The binder covers a surface of an IMPACT family protein from Asaia that is made of an exposed β-strand edge and the strands and loops around it. The target sequence may represent just one domain of the protein.

Target: MTRTLVAETQLDTVVKKSLFRVHAAPIAREEDAREFFDRVSVADATHNCWAWRIGGRYRSFDDGEPGGTAGRPILQAIDSQEFDRVAVIVVRWFGGIKLGAGGLVRAYGGAAASCLKQGEAVEIVPMQRLGFHATFSLLPIIQARLSDWDATQEECSFDETGAGLTLSVPLSRSETIQGALQDLLRGGAVRMLDEPAQEQTDQQG

Starting 68-residue minibinder: RDELSEEEFDELIALAAEYAASLYAAASSSSSRRPDIEAKRREDSNGREGVLIRVNGWWYMVYDRRSR

Co-folded model of the target and the binder:
């Protein structure tokens, strides 16, 4: 499951008199994160710490906090809540009480997590479409597996021996589901219908 | 949760299209390319309503967080 924010959101948190102002925003590209951080950063704040993730790419920044105590906890909050394509910045004003390294990790991570949790988000699941033919005897078996696969049946076109089926399955589970289908179909063809790599790698398999 | 209003459904389609277009633009060096978009209301096999959207050959199922 992947989540993304529908709009910018913010939340203030106070820990040991330090103010942690969290801003989170949806982003599409690294430049969006940079522009967002530039817009929100406060030069007179004690620290402006941030992280972002776009798929397999990510970055974090501690802005003078001890290494690994701010940016990495923020990134971990993004990842643990399964967000993607988001940027989070935490602006801190020191309140006069030191938190220690463990306290900083908890404060930055907790503030980021709380801000993300209250944000309005949508779940987006990358899908792979699979096409195949199933005999009448096999149809109920496959259809009984759809909920276990988190799959959606898009089309079912009957013929004299069974049905041509089109399923949408989560991309992350596509290889496993293809294997299960191939076993059920006893080696019958399973086609990937919407992959841009129509370089026929699937056609030769 | 069980049923999205027409307005909620339209918002979900727009957000899904924007998110999917951003994935496509990030994979492409052209930011001016408009995605080829198709969207359909779908109920998954667990009864959750969402939007199955196609953007330039890539498919996504998008769920409103509130519908869970």
């Amino acid at each position: 499951m992947t989540r993304t924010l529908v709009a910018e959101t913010q939340l203030d948190t106070v820990v040991k008199k330090s103010l942690f102002r969290v801003h989170a925003a949806p982003i599409a590209r690294e430049e969006d994160a940079r522009e967002f951080f530039d817009r929100v950063s406060v030069a007179d704040a004690t620290h402006n710490c941030w992280a972002w993730r776009i798929g397999g790419r990510y970055r974090s920044f501690d802005d003078g906090e001890p290494g690994g105590t701010a940016g990495r906890p923020i990134l971990q909050a993004i990842d643990s809540q399964e967000f993607d394509r988001v940027a989070v910045i935490v602006v801190r004003w020191f309140g006069g009480i030191k938190l220690g390294a463990g306290g900083l990790v908890r404060a930055y991570g907790g503030a980021a997590a709380s801000c993300l949790k209250q944000g309005e988000a949508v779940e987006i699941v990358p899908m792979q479409r699979l096409g195949f033919h199933a005999t009448f005897s096999l149809l109920p078996i496959i259809q009984a597996r759809l909920s276990d696969w988190d799959a959606t049946q898009e089309e079912c076109s009957f013929d004299e021996t069974g049905a041509g089926l089109t399923l949408s399955v989560p991309l992350s589970r596509s290889e496993t589901i293809q294997g299960a289908l191939q076993d059920l179909l006893r080696g019958g063809a399973v086609r990937m219908l919407d992959e841009p790599a129509q370089e026929q790698t699937d056609q030769q398999g | 949760r069980d049923e999205l209003s027409e307005e909620e459904f339209d918002e979900l389609i727009a957000l899904a299209a924007e998110y999917a277009a951003s994935l496509y633009a990030a994979a492409s060096s052209s930011s001016s390319r408009r995605p080829d978009i198709e969207a359909k209301r779908r109920e998954d096999s667990n009864g959750r309503e969402g939007v199955l959207i196609r953007v330039n050959g890539w498919w996504y199922m998008v769920y409103d967080r509130r519908s869970r």

All structures and binding outcomes here are computational estimates, and none has been measured. Each design is compared with the parent, the best design up to that point.

At the start, the binder's third strand pairs with the target strand through backbone hydrogen bonds from Trp59, Met61 and Tyr63 to target Met127, Val125 and Glu123, respectively. Its first helix lies against target Val6, Val122 and Ile124.

## Design 1: S45A/M61E

S45A/M61E leaves predicted binding about the same, and the parent stays. Binder Ser45 had hydrogen-bonded to the backbone around target Ser147, and Met61 had rested on target Met127. Alanine lacks the hydroxyl and glutamate adds charge, but with no reliable model of the complex, their contacts are unknown.

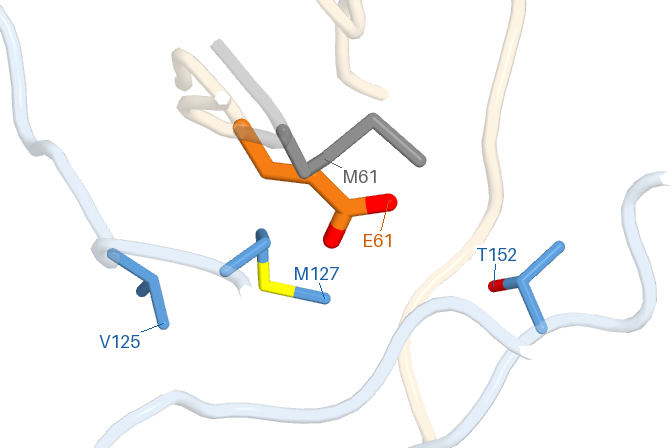
M61E near target Val125, Met127 and Thr152, with the old side chain gray, the new one orange and target residues blue. In every panel, a dashed line is a polar contact in that particular model; the text counts only contacts that most of the models share.

## Design 2: W59F/M61A

The calculation disfavors W59F/M61A. In the parent, both binder side chains cover target Met127, and Trp59 also hydrogen-bonds to target Asp194. Smaller replacements may leave the methionine less buried, although the pose is too uncertain to confirm this.

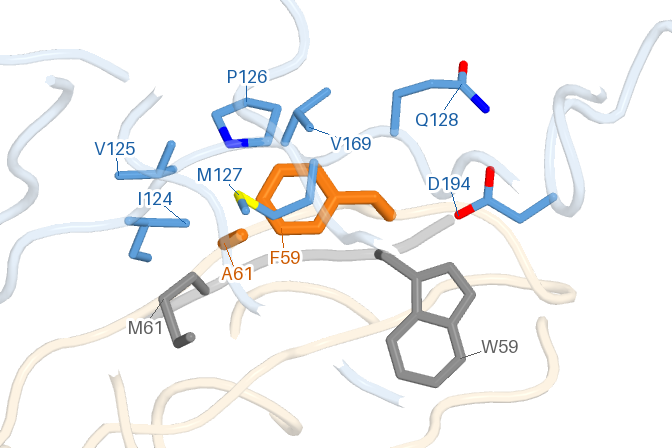
W59F/M61A overlaid on the parent's pose, near target Val125, Met127 and Asp194.

## Design 3: Y19N/S22Q/D44L

Y19N/S22Q/D44L is predicted to bind worse. Binder Tyr19 had lain against target Thr4, Arg85 and Ile124, Ser22 had touched target Ala28, and Asp44 was peripheral. Losing the aromatic ring is a plausible cost, but no dependable pose emerges.

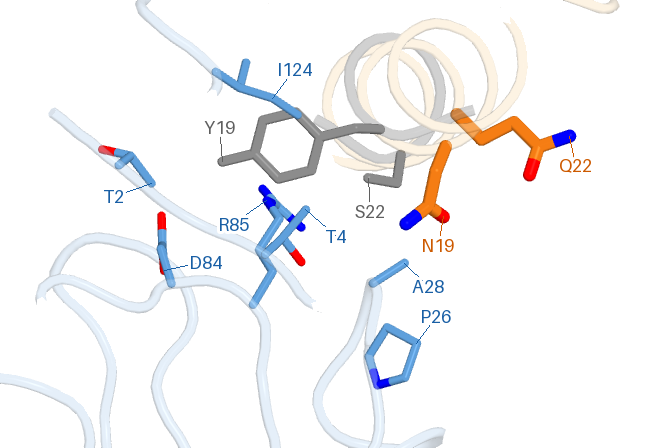
Y19N and S22Q overlaid on the parent's pose, near target Thr4, Ala28, Arg85 and Ile124.

## Design 4: D36R/W59M

D36R/W59M is predicted to improve binding and becomes the parent. Binder Met59 keeps the strand pairing and the contacts with target Met127 and Arg129. It gives up target Asp194, which forms a salt bridge with binder Arg54 as the pose shifts. Binder position 36 has no lasting target contact before or after, and neither mutation can be credited alone.

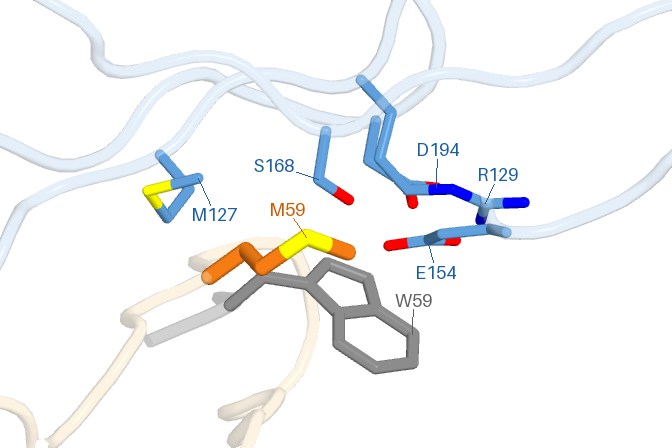
W59M among target Met127, Arg129, Glu154 and Asp194.

## Design 5: E43D/R54Y

Predicted binding is far worse with E43D/R54Y. Binder Glu43 only grazed target Thr152, whereas Arg54 paired with target Asp194. Tyrosine cannot make that salt bridge, which may outweigh removing a positive charge beside target Arg129. The variant cannot be placed with confidence.

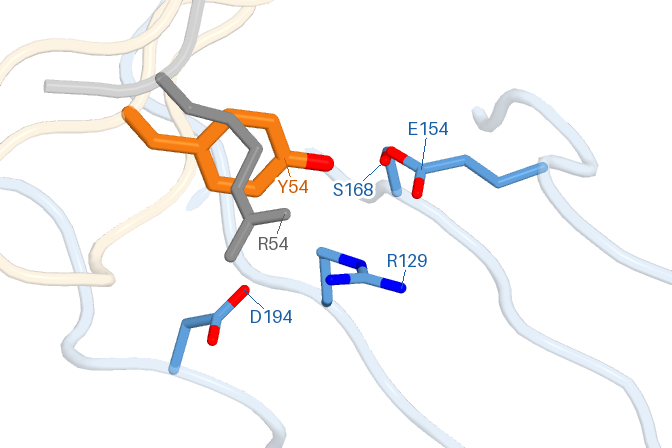
R54Y overlaid on the parent's pose, near target Arg129, Glu154 and Asp194.

## Design 6: S22T/R48N/Y63F

S22T/R48N/Y63F is strongly disfavored by the calculation and yields no reliable pose. Binder Arg48 had formed a salt bridge with target Glu123, which short, neutral asparagine cannot replace. Binder Tyr63, on target Val125, loses only its hydroxyl, and Ser22 had little contact, so the lost charge is a likely suspect.

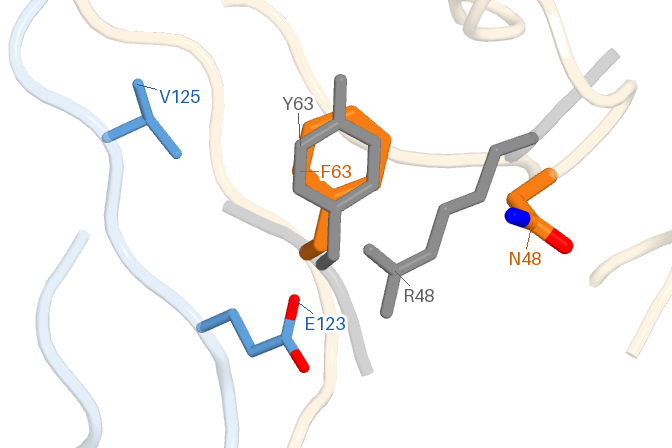
Y63F and R48N overlaid on the parent's pose, beside target Glu123 and Val125.

## Design 7: K40R/R65A

The calculation favors K40R/R65A, which is carried forward. Binder Arg65 had sat near target Arg3, so alanine may relieve repulsion. It loses a hydrogen bond to the backbone of target Lys117 but nestles against Ala121, Val122 and Glu123. Binder Arg40 just brushes target Thr152, while in the shifted pose binder Arg42 gains hydrogen bonds to the backbone of target Asp150 and Ala151.

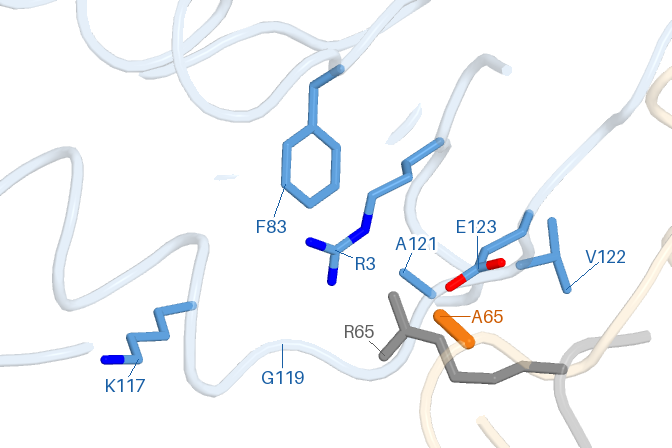
R65A near target Arg3, Lys117, Ala121, Val122 and Glu123.

## Design 8: E18R/L23I

E18R/L23I is predicted to bind better and is the next parent. Binder Glu18 had no stable contact, but Arg18 lies on target Val6 and forms a salt bridge with Glu120. Binder position 23 trades target Arg85 for Pro26, Ile27 and Ala28, a nonpolar patch suited to isoleucine. The pose moves, and binder Ser22 now hydrogen-bonds to the backbone of target Val6. Either mutation may help seat the helix.

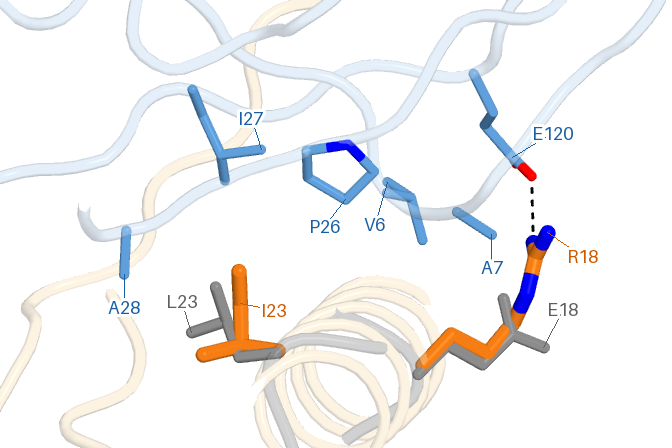
L23I and E18R near target Val6, Pro26, Ile27, Ala28 and Glu120, with the parent overlaid on the new pose.

## Design 9: R18Y/N56Y/M61W

R18Y/N56Y/M61W is predicted to impair binding severely. The binder loses the Arg18 charge that paired with target Glu120, and gains bulky rings at position 61, opposite target Val125, and position 56, at the fringe near target Pro196. Lost charge or crowding could be responsible, but the pose is unresolved.

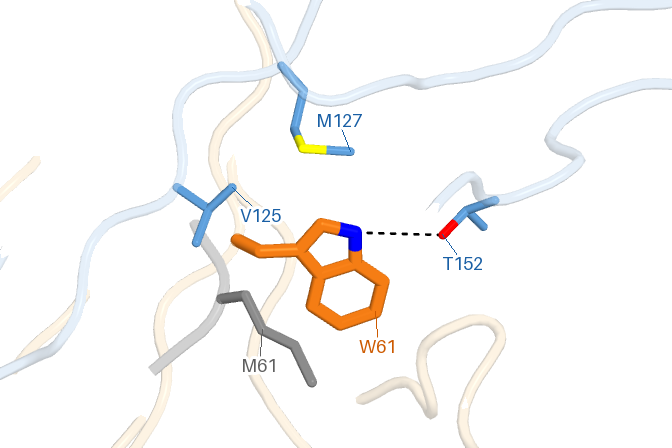
M61W beside target Val125, Met127 and Thr152.

## Design 10: I23V/R48Q/Y60A

Binding is predicted to be worse for I23V/R48Q/Y60A. Binder Val23 hardly reaches the target Pro26 patch that isoleucine covered, Gln48 loses the salt bridge to target Glu123, and Ala60 only skims target Ile124 and Pro126, where tyrosine had rested. Each loss could contribute.

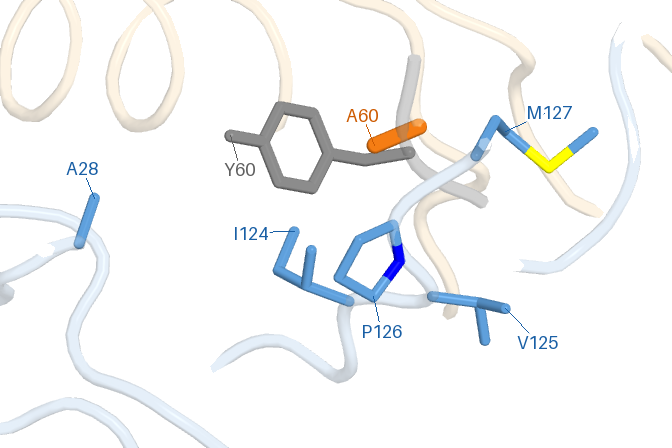
Y60A near target Ile124, Val125, Pro126 and Met127.

## Design 11: S45A/V62P

The calculation heavily disfavors S45A/V62P and gives no trustworthy pose. In this parent, binder Ser45 hydrogen-bonds to target Asp150 and Arg173, and Val62 sits on target Val122 and Ile124. Since S45A was part of a neutral change in design 1, proline is the likelier cause: it lacks a backbone NH and may distort the pairing strand.

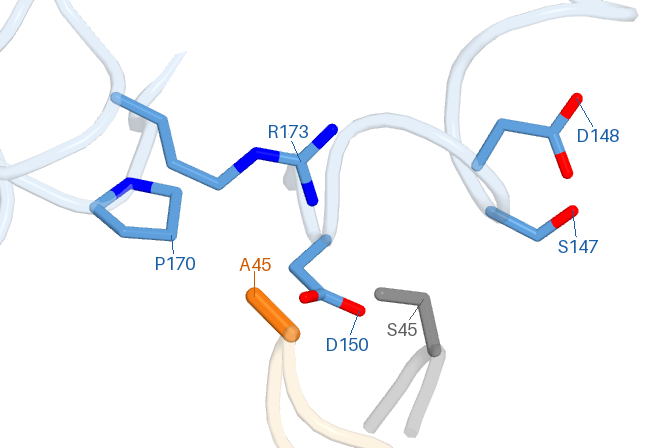
S45A overlaid on the parent's pose, near target Ser147, Asp148, Asp150 and Arg173.

## Design 12: E49D/M59W/D64P

E49D/M59W/D64P is favored by the calculation and replaces the parent. The restored binder Trp59 lies on target Met127 and Arg129, whereas methionine had come to touch Met127, Thr152, Glu154 and Ser168. The pose shifts, and binder Arg42 forms a salt bridge with target Glu154. Binder Asp49 remains out of contact, and Pro64 grazes target Glu123. Swaps in both directions at position 59 have now accompanied predicted gains, so neither residue is clearly superior.

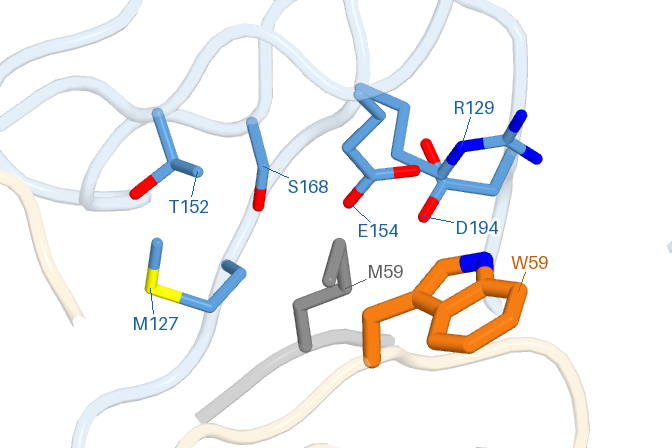
M59W among target Met127, Arg129, Thr152, Glu154 and Asp194.

## Design 13: E43R/S45G/N46R

E43R/S45G/N46R is predicted to improve binding, and all three mutations are kept. Binder Gly45 exchanges serine's contact with target Leu146 for a backbone hydrogen bond to Ala151, perhaps helped by glycine's flexibility. Binder Asn46 had hydrogen-bonded to target Ser147 and Asp150. Arginine binds the Ser147 backbone and makes a salt bridge with Asp150, despite target Arg173 nearby. Binder position 43 stays marginal.

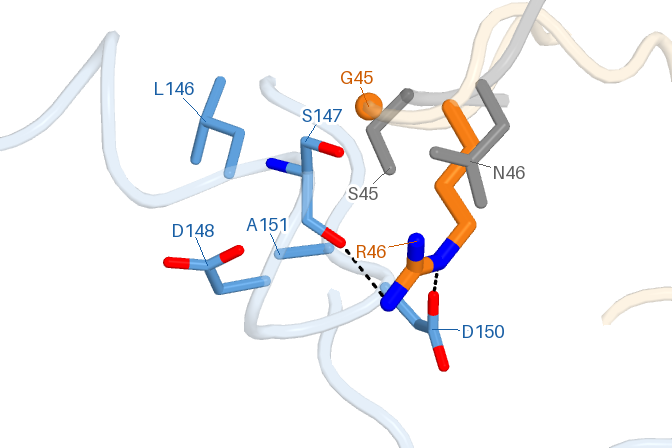
N46R and S45G beside target Leu146, Ser147, Asp150 and Ala151.

## Design 14: Y19F/R42A/D44N

With Y19F/R42A/D44N, predicted binding is essentially unchanged, so the parent remains. Binder Phe19 keeps tyrosine's contacts with target Thr4, Val6, Pro26 and Ile124, suggesting that the ring matters more than the hydroxyl. Binder Ala42 loses the salt bridge to target Glu154, but Arg40 takes it over, which may compensate. Binder Asn44 is still peripheral.

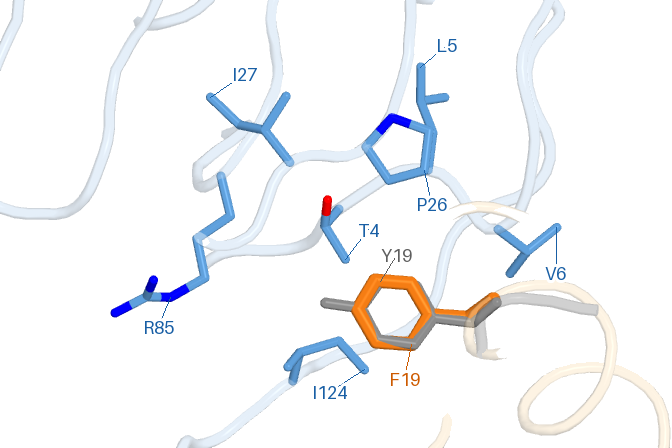
Y19F among target Thr4, Val6, Pro26 and Ile124.

## Design 15: L15D/Y19L/R46V

L15D/Y19L/R46V is predicted to impair binding. Binder Asp15 loses leucine's contact with target Val122 and brings a negative charge close to Glu120. Binder Leu19 no longer covers target Ile124, Val46 loses the salt bridge to target Asp150, and the neighboring Gly45 hydrogen bond disappears. Their separate costs are unknown.

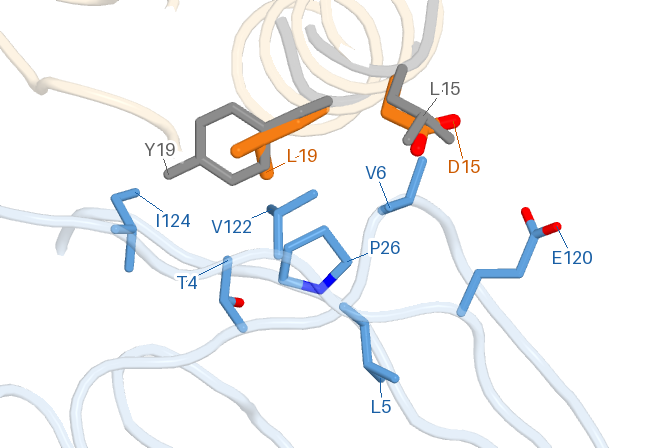
Y19L and L15D near target Val6, Pro26, Glu120, Val122 and Ile124.

## Design 16: A20G/I53V

A20G/I53V is predicted to bind much worse. Neither binder position holds a target contact before or after, so direct contacts do not explain this. Glycine in the helix and a smaller side chain in the second strand may loosen the fold, which would fit binder Leu15 and Arg18 both losing target Glu120.

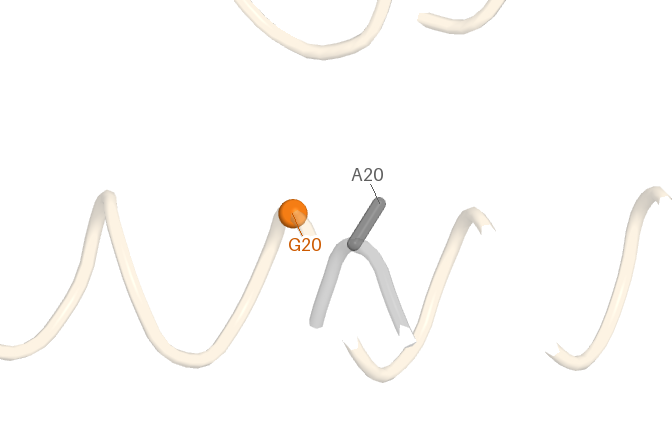
A20G, with the parent overlaid on the new pose and no target residue close enough to draw.

## Design 17: L15A/A39L/D44N

The calculation is about indifferent to L15A/A39L/D44N, and the parent stands. Binder Ala15 only grazes target Val6, Glu120 and Val122, which leucine had covered. Binder position 39 stays off the interface and Asn44 at its rim. Leucine's bulk therefore seems dispensable at position 15, and aspartate's charge may have mattered more in design 15.

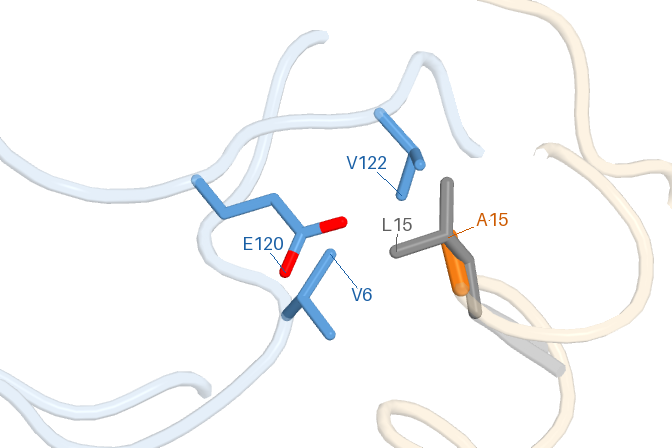
L15A near target Val6, Glu120 and Val122.

## What the target wants

Design 13 is the best overall. It has a confidently modelled interface and is predicted to bind far better than the start.

Final sequence: RDELSEEEFDELIALAARYAASIYAAASSSSSRRPRIEARRRRDGRGRDGVLIRVNGWWYMVYPARSR

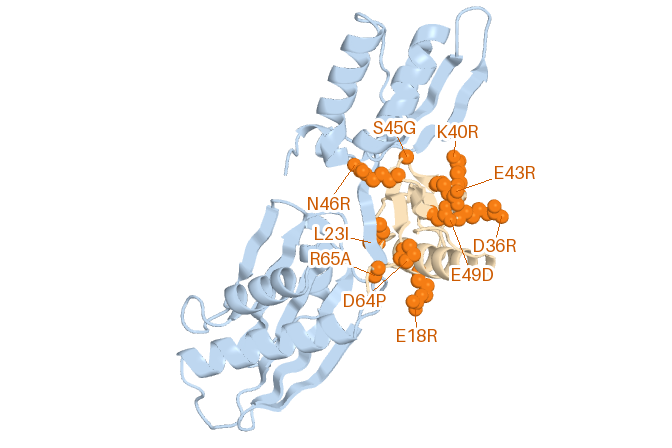
The final complex, with the target pale blue, the binder pale orange and side chains that differ from the start as orange spheres.

The predictions favor an intact binder strand at positions 59 to 63, paired with target Glu123 to Met127. Large hydrophobic side chains suit it: tryptophan or methionine at 59 and methionine at 61 over target Met127, and Tyr60 and Val62 over target Ile124. On the binder helix, they favor an aromatic ring at 19 and isoleucine at 23, near target Pro26.

Around this core, the favored designs pair binder Arg18 with target Glu120, Arg48 with Glu123, Arg46 with Asp150, and Arg40 or Arg42 with Glu154. They keep binder Arg54 near target Asp194 and have small residues at binder positions 45 and 65.

The predictions argue against proline within the pairing strand, negative charge near target Glu120, removing the arginine at binder position 18, 48 or 54, and shrinking binder Ala20 and Ile53 together. Because the mutations were made in groups, each single-position preference remains an inference.